# A nanobody against a RelE/ParE family toxin

How does a binder cover oily side chains while also satisfying the charges and exposed backbone beside them? That is the problem posed by this helix-and-strand surface of a type II toxin-antitoxin system RelE/ParE family toxin.

Target: MAKITIKPQALSQFDEIVKSVIEFTGFETSGIRLQSDIFDKIEQIAFMPLSGRAREDGTRETFVRRYRIVYDYDRQADEVIILAIIHSSRLYPRL

Starting nanobody: DVQLQESGGGLVQAGGSLRLSCAASGSTISSYSIGWWRQAPGKEREFVARIIDGSTTLLADSVKGRFTISIDSAENTLALQMNRLKPEDTAVYYCFAIRRRLYWGQGTQVTVSS

Predicted starting complex, target first:
């Protein structure tokens, strides 16, 4: 399995998404399920780093529910770098 | 890099209490997004508790009112206080931390007998 690095911005985006889902739905369970699904997807990326769709800028993307995970894979270090976790309708890198 | 070391697991009767600790070496634990997961034999991992932004806590519905998560800044440890334990809480409990990398501890066994 590849090592996983999560950029500070991606971690902040992840945390904001979880809190927003809880606030919108009124249920912590909804946020916890989404958190679990995103963690599971990140571990899938670590197991198969090339499974995401290649983007024109050389990064990769994959999806979980309505969210996009944008990442880079460093083959020499065998390291996945999570760059963004954003709603699938948002443009990357318009961070 | 950080290494995570869990402690405090063991055998306890139903209704009892345990306190798990997770020590981080090499870094200040409050600079991480940190929490606990658990896995019972033959089951998927289950989220237990997490601290967001160093202050906001999330707890799974199955443990709300019974478990408390906290950071001891002086000791640089994450703690999980588990009260009114049930046989269903029997699992290996894993500490996790996220900052630049996702780190997992090796786990500590909690067994709750009826």
């Amino acid at each position: 399995m590849a090592k996983i690095t999560i950029k500070p911005q991606a971690l902040s985006q992840f945390d904001e998404i979880v809190k927003s889902v809880i606030e919108f739905t009124g249920f912590e369970t909804s946020g916890i399920r989404l958190q679990s699904d995103i963690f599971d997807k990140i571990e899938q990326i670590a197991f198969m780093p090339l499974s995401g769709r290649a983007r024109e800028d050389g990064t990769r993307e994959t999806f979980v529910r309505r969210y996009r995970i944008v990442y880079d894979y460093d083959r020499q270090a065998d390291e996945v770098i999570i760059l963004a976790i954003i709603h699938s309708s948002r443009l990357y890198p318009r961070l | 890099d950080v290494q995570l070391q869990e402690s405090g697991g063991g055998l306890v009767q139903a209704g009892g209490s345990l306190r798990l600790s997770c020590a981080a070496s090499g870094s200040t634990i409050s600079s991480y997004s940190i929490g606990w997961w658990r896995q019972a034999p033959g089951k998927e991992r289950e989220f237990v508790a997490r601290i967001i932004d160093g202050s906001t806590t999330l707890l799974a519905d199955s443990v709300k009112g019974r478990f408390t998560i906290s950071i001891d800044s002086a000791e640089n440890t994450l703690a999980l206080q588990m009260n009114r334990l049930k046989p269903e809480d029997t699992a290996v409990y894993y500490c996790f931390a996220i900052r630049r990398r996702l780190y997992w501890g090796q786990g500590t066994q909690v067994t709750v007998s009826s």

Numbering is sequential along each chain, not by an antibody scheme. All structures and shifts in binding are computed predictions, unconfirmed by measurement.

At the start, the binder's framework and CDR2 lie against the target's helices, while CDR3 reaches target Phe39 and pairs with the strand carrying Ile4 and Ile6. Each round alters the working design, the best so far.

## CDR3 and the charges of CDR2

Round 1. What does F96Y, an added hydroxyl in CDR3, do?

Prediction: The change is predicted to be deleterious. Binder Phe96 rests against target Phe39, and the tyrosine variant cannot be placed reliably. The hydroxyl may be hard to accommodate in this version of the loop.

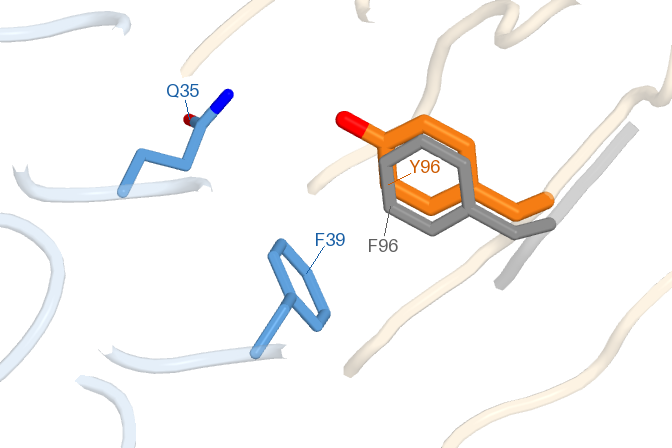
F96Y near target Gln35 and Phe39, with the old side chain gray, the new one orange and target residues blue. Only one of the repeated predictions is pictured each time, with dashes for its possible hydrogen bonds; the description keeps to bonds found in a majority of the models.

Round 2. How does R50D+L102F, a charge reversal plus an aromatic ring, fare?

Prediction: Predicted affinity decreases, and no dependable pose emerges. Binder Arg50 touches target Phe14, forms a salt bridge with Asp15 and hydrogen-bonds to Gln35. An aspartate would probably repel Asp15, though replacing binder Leu102, beside target Ile4, may also contribute.

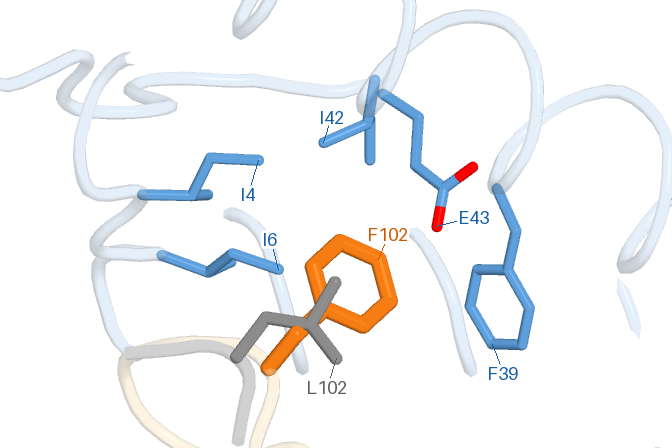
L102F near target Ile4, Ile6 and Phe39.

Round 3. What about the polar change L102Q by itself?

Prediction: Predicted binding is reduced, leaving the pose uncertain. Binder Leu102 meets target Ile4 through both a backbone hydrogen bond and packing. Glutamine offers the same backbone, so the nonpolar side chain probably matters.

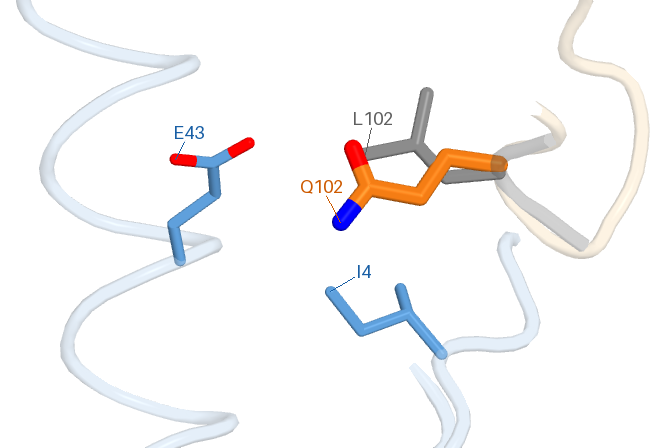
L102Q laid onto the earlier design's pose, with target Ile4 and Glu43.

Round 4. Where does F96N+R99K lead?

Prediction: The pair is predicted to be neutral and is not adopted. Binder Asn96 only grazes target Phe39, where the ring had packed, and binder Lys99 brushes target Ile6 as lightly as arginine does. The contacts do not explain why losing the ring is tolerated.

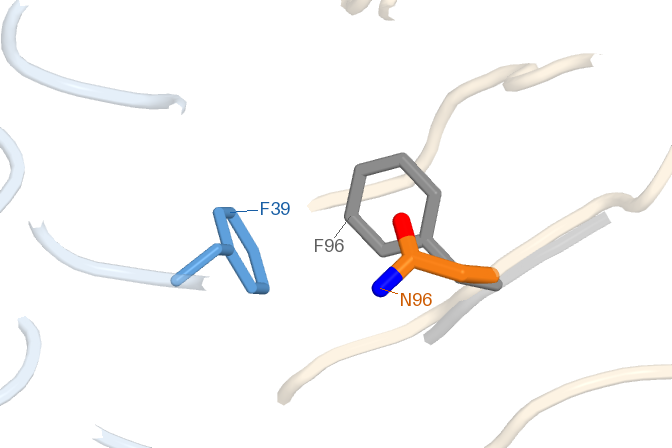
F96N beside target Phe39.

Round 5. What happens with D53G+L102Q?

Prediction: Predicted affinity decreases, with no reliable placement. Binder Asp53 bridges to target Lys19 but lies near the like charge of Asp15, so glycine removes both an attraction and a repulsion. L102Q alone is already unfavorable, leaving glycine's role unclear.

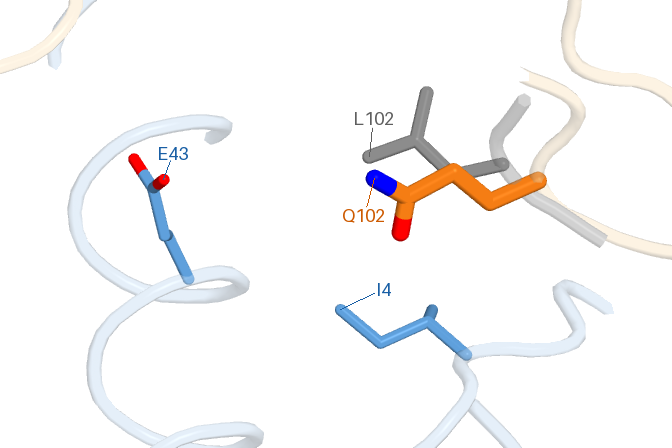
L102Q beside target Ile4 and Glu43.

Round 6. What comes of R99F+R100G, which removes neighboring arginines?

Prediction: Predicted binding is improved, and this becomes the working design. Binder Gly100 keeps the backbone hydrogen bond to target Ile6. Phe99 finds no lasting partner where Arg99 brushed Ile6, and binder Arg101 stops packing against target Ile4 and Thr5. These contacts do not explain the gain; less positive charge or a different loop shape might.

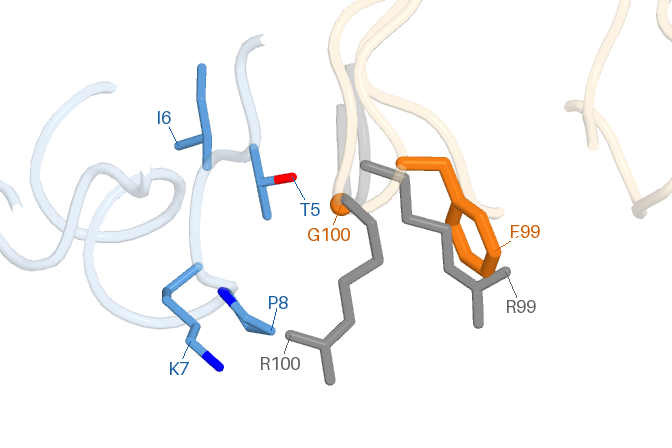
R99F+R100G beside target Thr5, Ile6, Lys7 and Pro8.

## CDR2 and the helix carrying target Asp15

Round 7. How does R50L, trading charge for hydrocarbon, turn out?

Prediction: Predicted affinity decreases sharply, and the complex cannot be modelled with confidence. Leucine can reproduce neither binder Arg50's salt bridge to target Asp15 nor its hydrogen bond to Gln35. Since the change comes alone, it suggests that these polar links anchor CDR2.

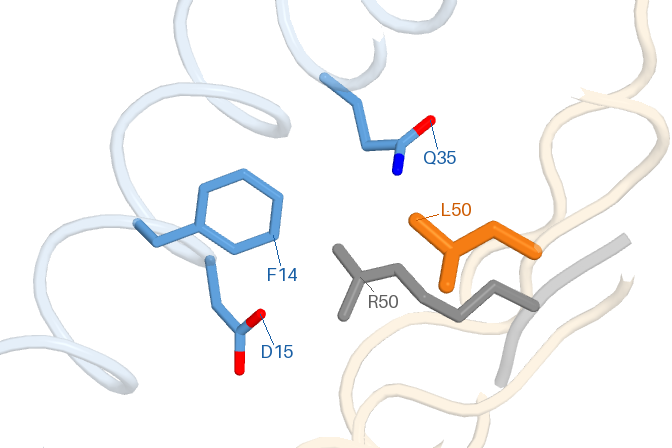
R50L among target Phe14, Asp15 and Gln35.

Round 8. And R50I+D53F, which makes both positions nonpolar?

Prediction: This pair is predicted to be strongly deleterious, with no trustworthy pose. The new side chains cannot form the salt bridges to target Asp15 and Lys19. Covering those charges without partners is probably costly, although the two changes cannot be separated.

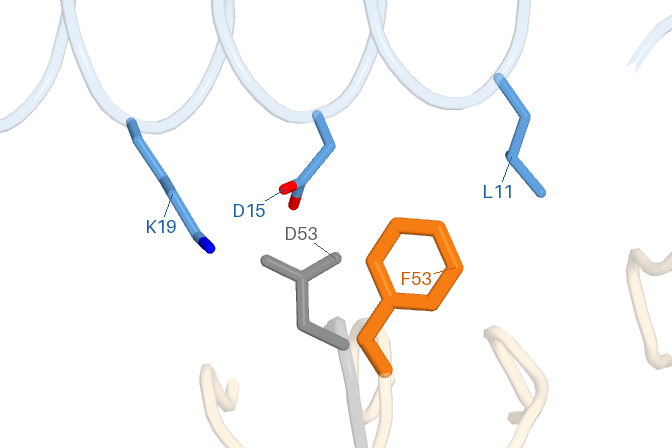
D53F near target Leu11, Asp15 and Lys19.

Round 9. What should we expect from D53G+G100R?

Prediction: Predicted binding is greatly reduced, and the binder's placement is unresolved. Gly53 has no charge to offer target Lys19, while arginine returns to the position that pairs with target Ile6. Either change, or both, could be responsible.

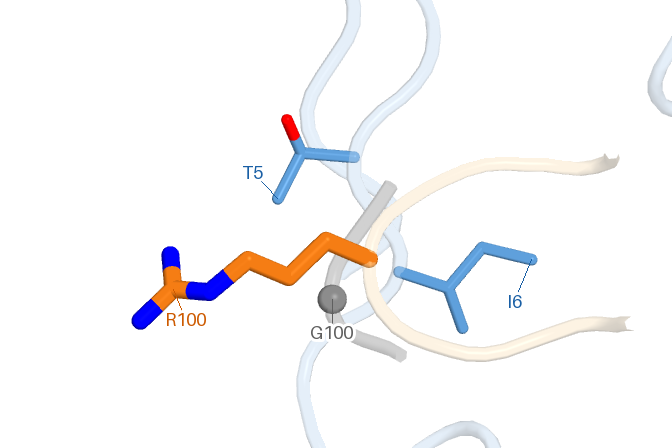
G100R beside target Thr5 and Ile6.

## CDR3 between target strand and helices

Round 10. What do the smaller, beta-branched residues of I98T+L102V bring?

Prediction: Predicted affinity decreases steeply, without a credible pose. Binder Ile98 nestles among target Ile6, Leu11 and Phe39, and binder Leu102 covers target Ile4. Threonine adds polarity and valine shortens the reach, so together they plausibly fill this oily patch less well.

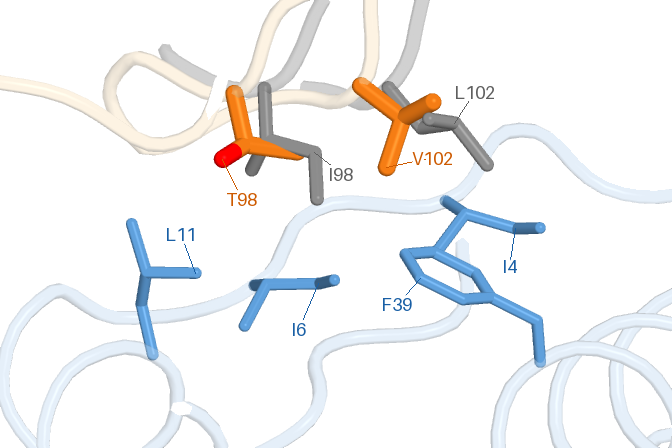
I98T+L102V with target Ile4, Ile6, Leu11 and Phe39.

Round 11. How does T28S+G100R compare?

Prediction: Predicted binding is reduced. Binder position 28, in CDR1, has no persistent contact either way, and Arg100 retains the backbone bond to target Ile6. Elsewhere, binder Ser33, Trp37 and Leu102 lose their packing against target Leu11, Ser36 and Ile4, respectively. Arginine is the likelier cause, perhaps by shifting how the binder sits, but it is not isolated.

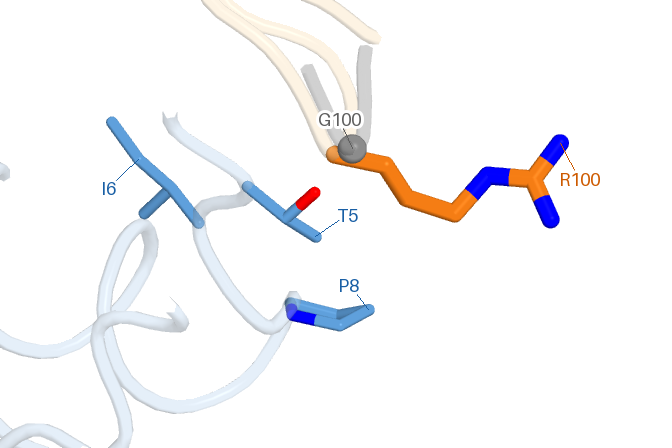
G100R with target Thr5, Ile6 and Pro8.

Round 12. What does the longer, charged side chain of I98K do?

Prediction: It is predicted to be highly deleterious, and no convincing arrangement is found. Lysine would bring a charge among target Ile6, Leu11 and Phe39, where isoleucine packs. Together with round 10, this suggests that binder position 98 needs a nonpolar residue.

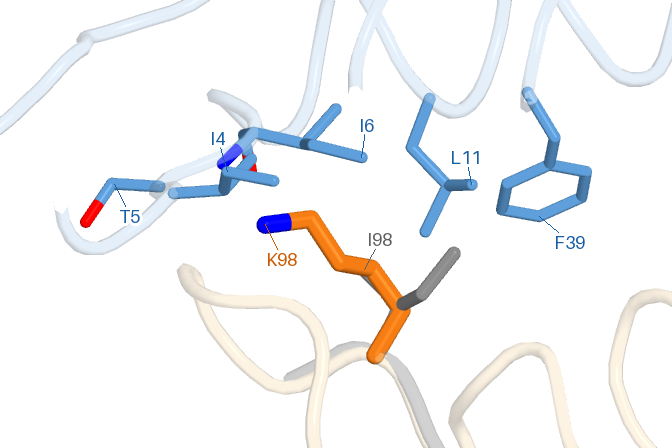
I98K laid onto the earlier design's pose, with target Ile6, Leu11 and Phe39.

Round 13. What follows from F96Y+R101P?

Prediction: Predicted affinity increases, and both changes enter the working design. Binder Tyr96 lies against target Phe39 as phenylalanine did. Binder Arg101 had bridged to target Glu79 while pressing on the positive Lys3; proline gives up both and just skims target Ile4 and Thr5. Because F96Y alone was unfavorable in round 1, proline may supply the gain by easing repulsion or stiffening the loop. However, the loop has changed since then, so the credit stays uncertain.

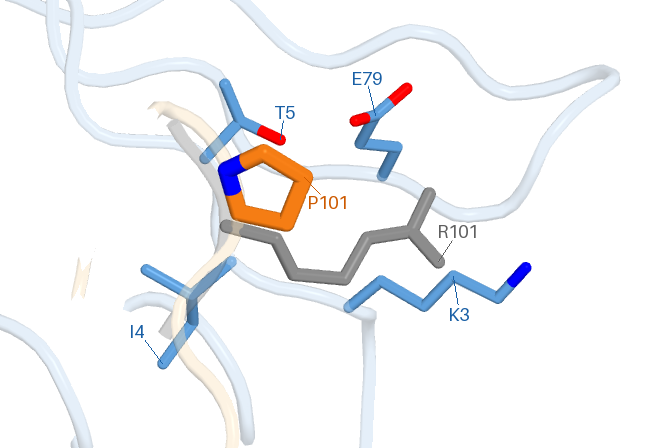
R101P near target Lys3, Ile4, Thr5 and Glu79.

Round 14. What about G54D+Y96F, which adds an acid and removes the hydroxyl?

Prediction: The combination is predicted to be deleterious. Binder position 54 has no stable contact before or after, while Phe96 only brushes target Phe39, where tyrosine packs. Tyrosine may suit the present loop better, but Asp54 could carry its own cost.

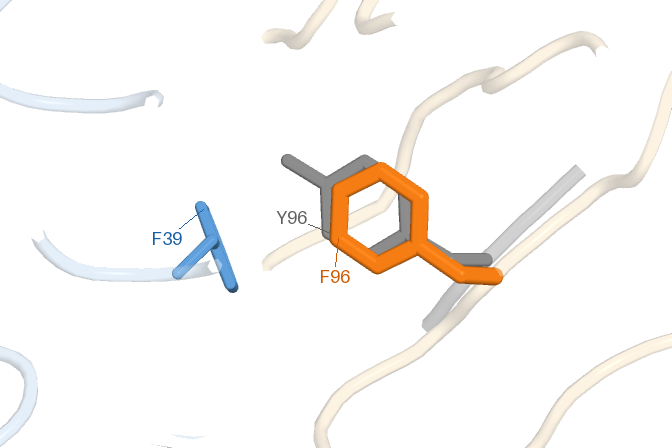
Y96F beside target Phe39.

## CDR2 and CDR1 along the helices

Round 15. Does I52L, a swap between isomers, make a difference?

Prediction: It is predicted to be beneficial and joins the working design. Binder Leu52 packs against target Asp15 and Lys19, just as isoleucine does. The unchanged partners do not explain the gain, but moving the branch point may fit their carbon segments more comfortably.

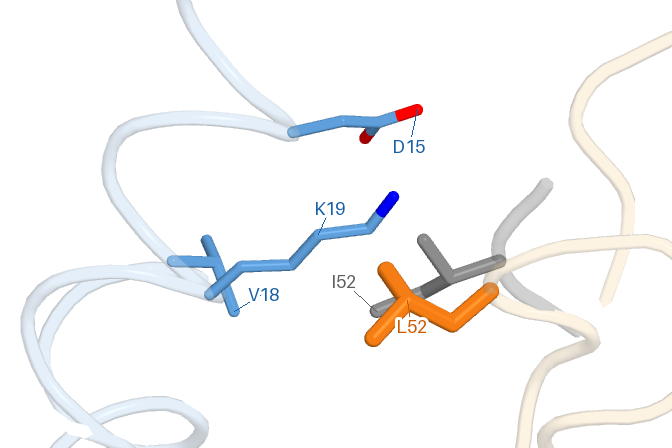
I52L beside target Asp15, Val18 and Lys19.

Round 16. How do the rings of L52H+L58Y fare?

Prediction: Predicted binding is markedly reduced, with the pose in doubt. Binder Leu52 rests on target Asp15 and Lys19, and binder Leu58, initially against target Ile22, now lies on Glu28 and Ile32. Rigid, more polar rings may fit poorly at either position.

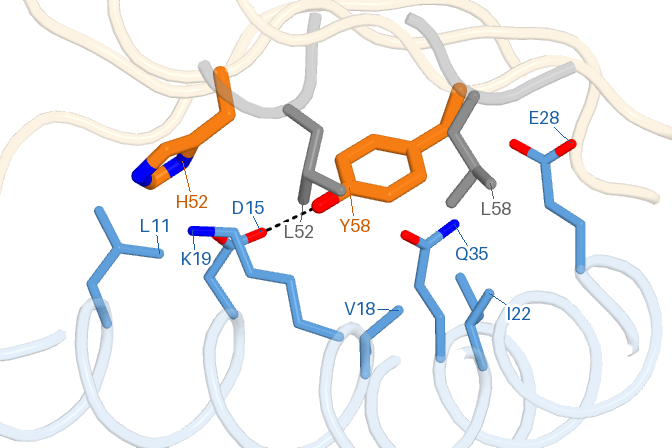
L52H+L58Y with target Asp15, Lys19, Ile22 and Glu28.

Round 17. What is the effect of S33T+L58Y?

Prediction: Predicted affinity decreases greatly, and no secure pose results. Binder Ser33 sits against target Leu11, and binder Leu58 against target Glu28 and Ile32. Both changes add bulk, so crowding is plausible. Tyr58 is the suspect shared with round 16, but it is never tested alone.

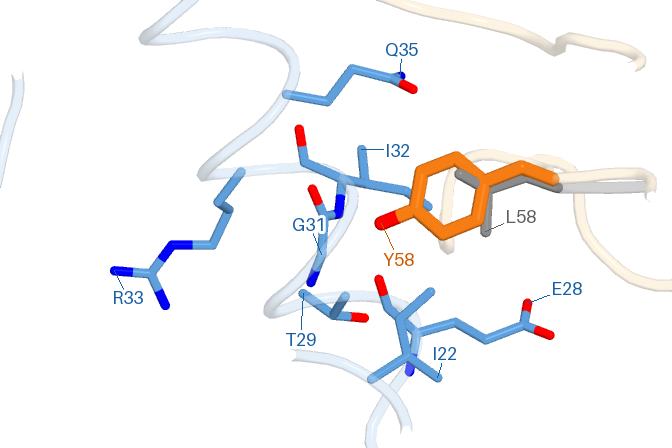
L58Y laid onto the earlier design's pose, with target Ile22, Glu28 and Ile32.

## The whole interface

The best design is that of round 15, carrying I52L+F96Y+R99F+R100G+R101P. Its predicted binding is greatly improved over the start, and its interface is modelled with moderate confidence.

Final nanobody: DVQLQESGGGLVQAGGSLRLSCAASGSTISSYSIGWWRQAPGKEREFVARILDGSTTLLADSVKGRFTISIDSAENTLALQMNRLKPEDTAVYYCYAIFGPLYWGQGTQVTVSS

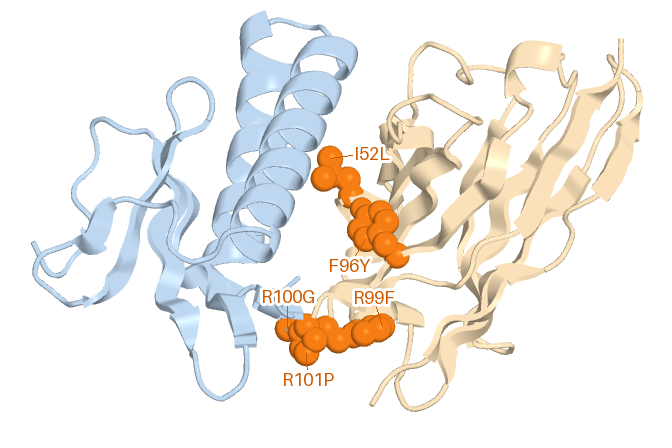
The final complex, with the target pale blue, the binder pale orange and side chains that differ from the start as orange spheres.

What, then, does this target want? Along the helices, the predictions favor complementary charges: binder Arg50 for target Asp15 and Gln35 and, less certainly, binder Asp53 for target Lys19. Nearby they favor leucine at binder position 52 and, tentatively, Leu58 and a small Ser33. The binder's framework adds packing through Trp37 and Phe47 and polar links through Arg45, Asp61 and Lys64, none of which is varied.

In CDR3, the predictions favor nonpolar Ile98 and Leu102, with backbone hydrogen bonds from positions 100 and 102 to the target strand. They prefer Phe99, Gly100 and Pro101, taken together, to the original run of arginines, and in that setting Tyr96 against target Phe39. They disfavor replacing Arg50, placing polar or charged groups at binder positions 98 or 102, and the bulkier combinations containing Tyr58.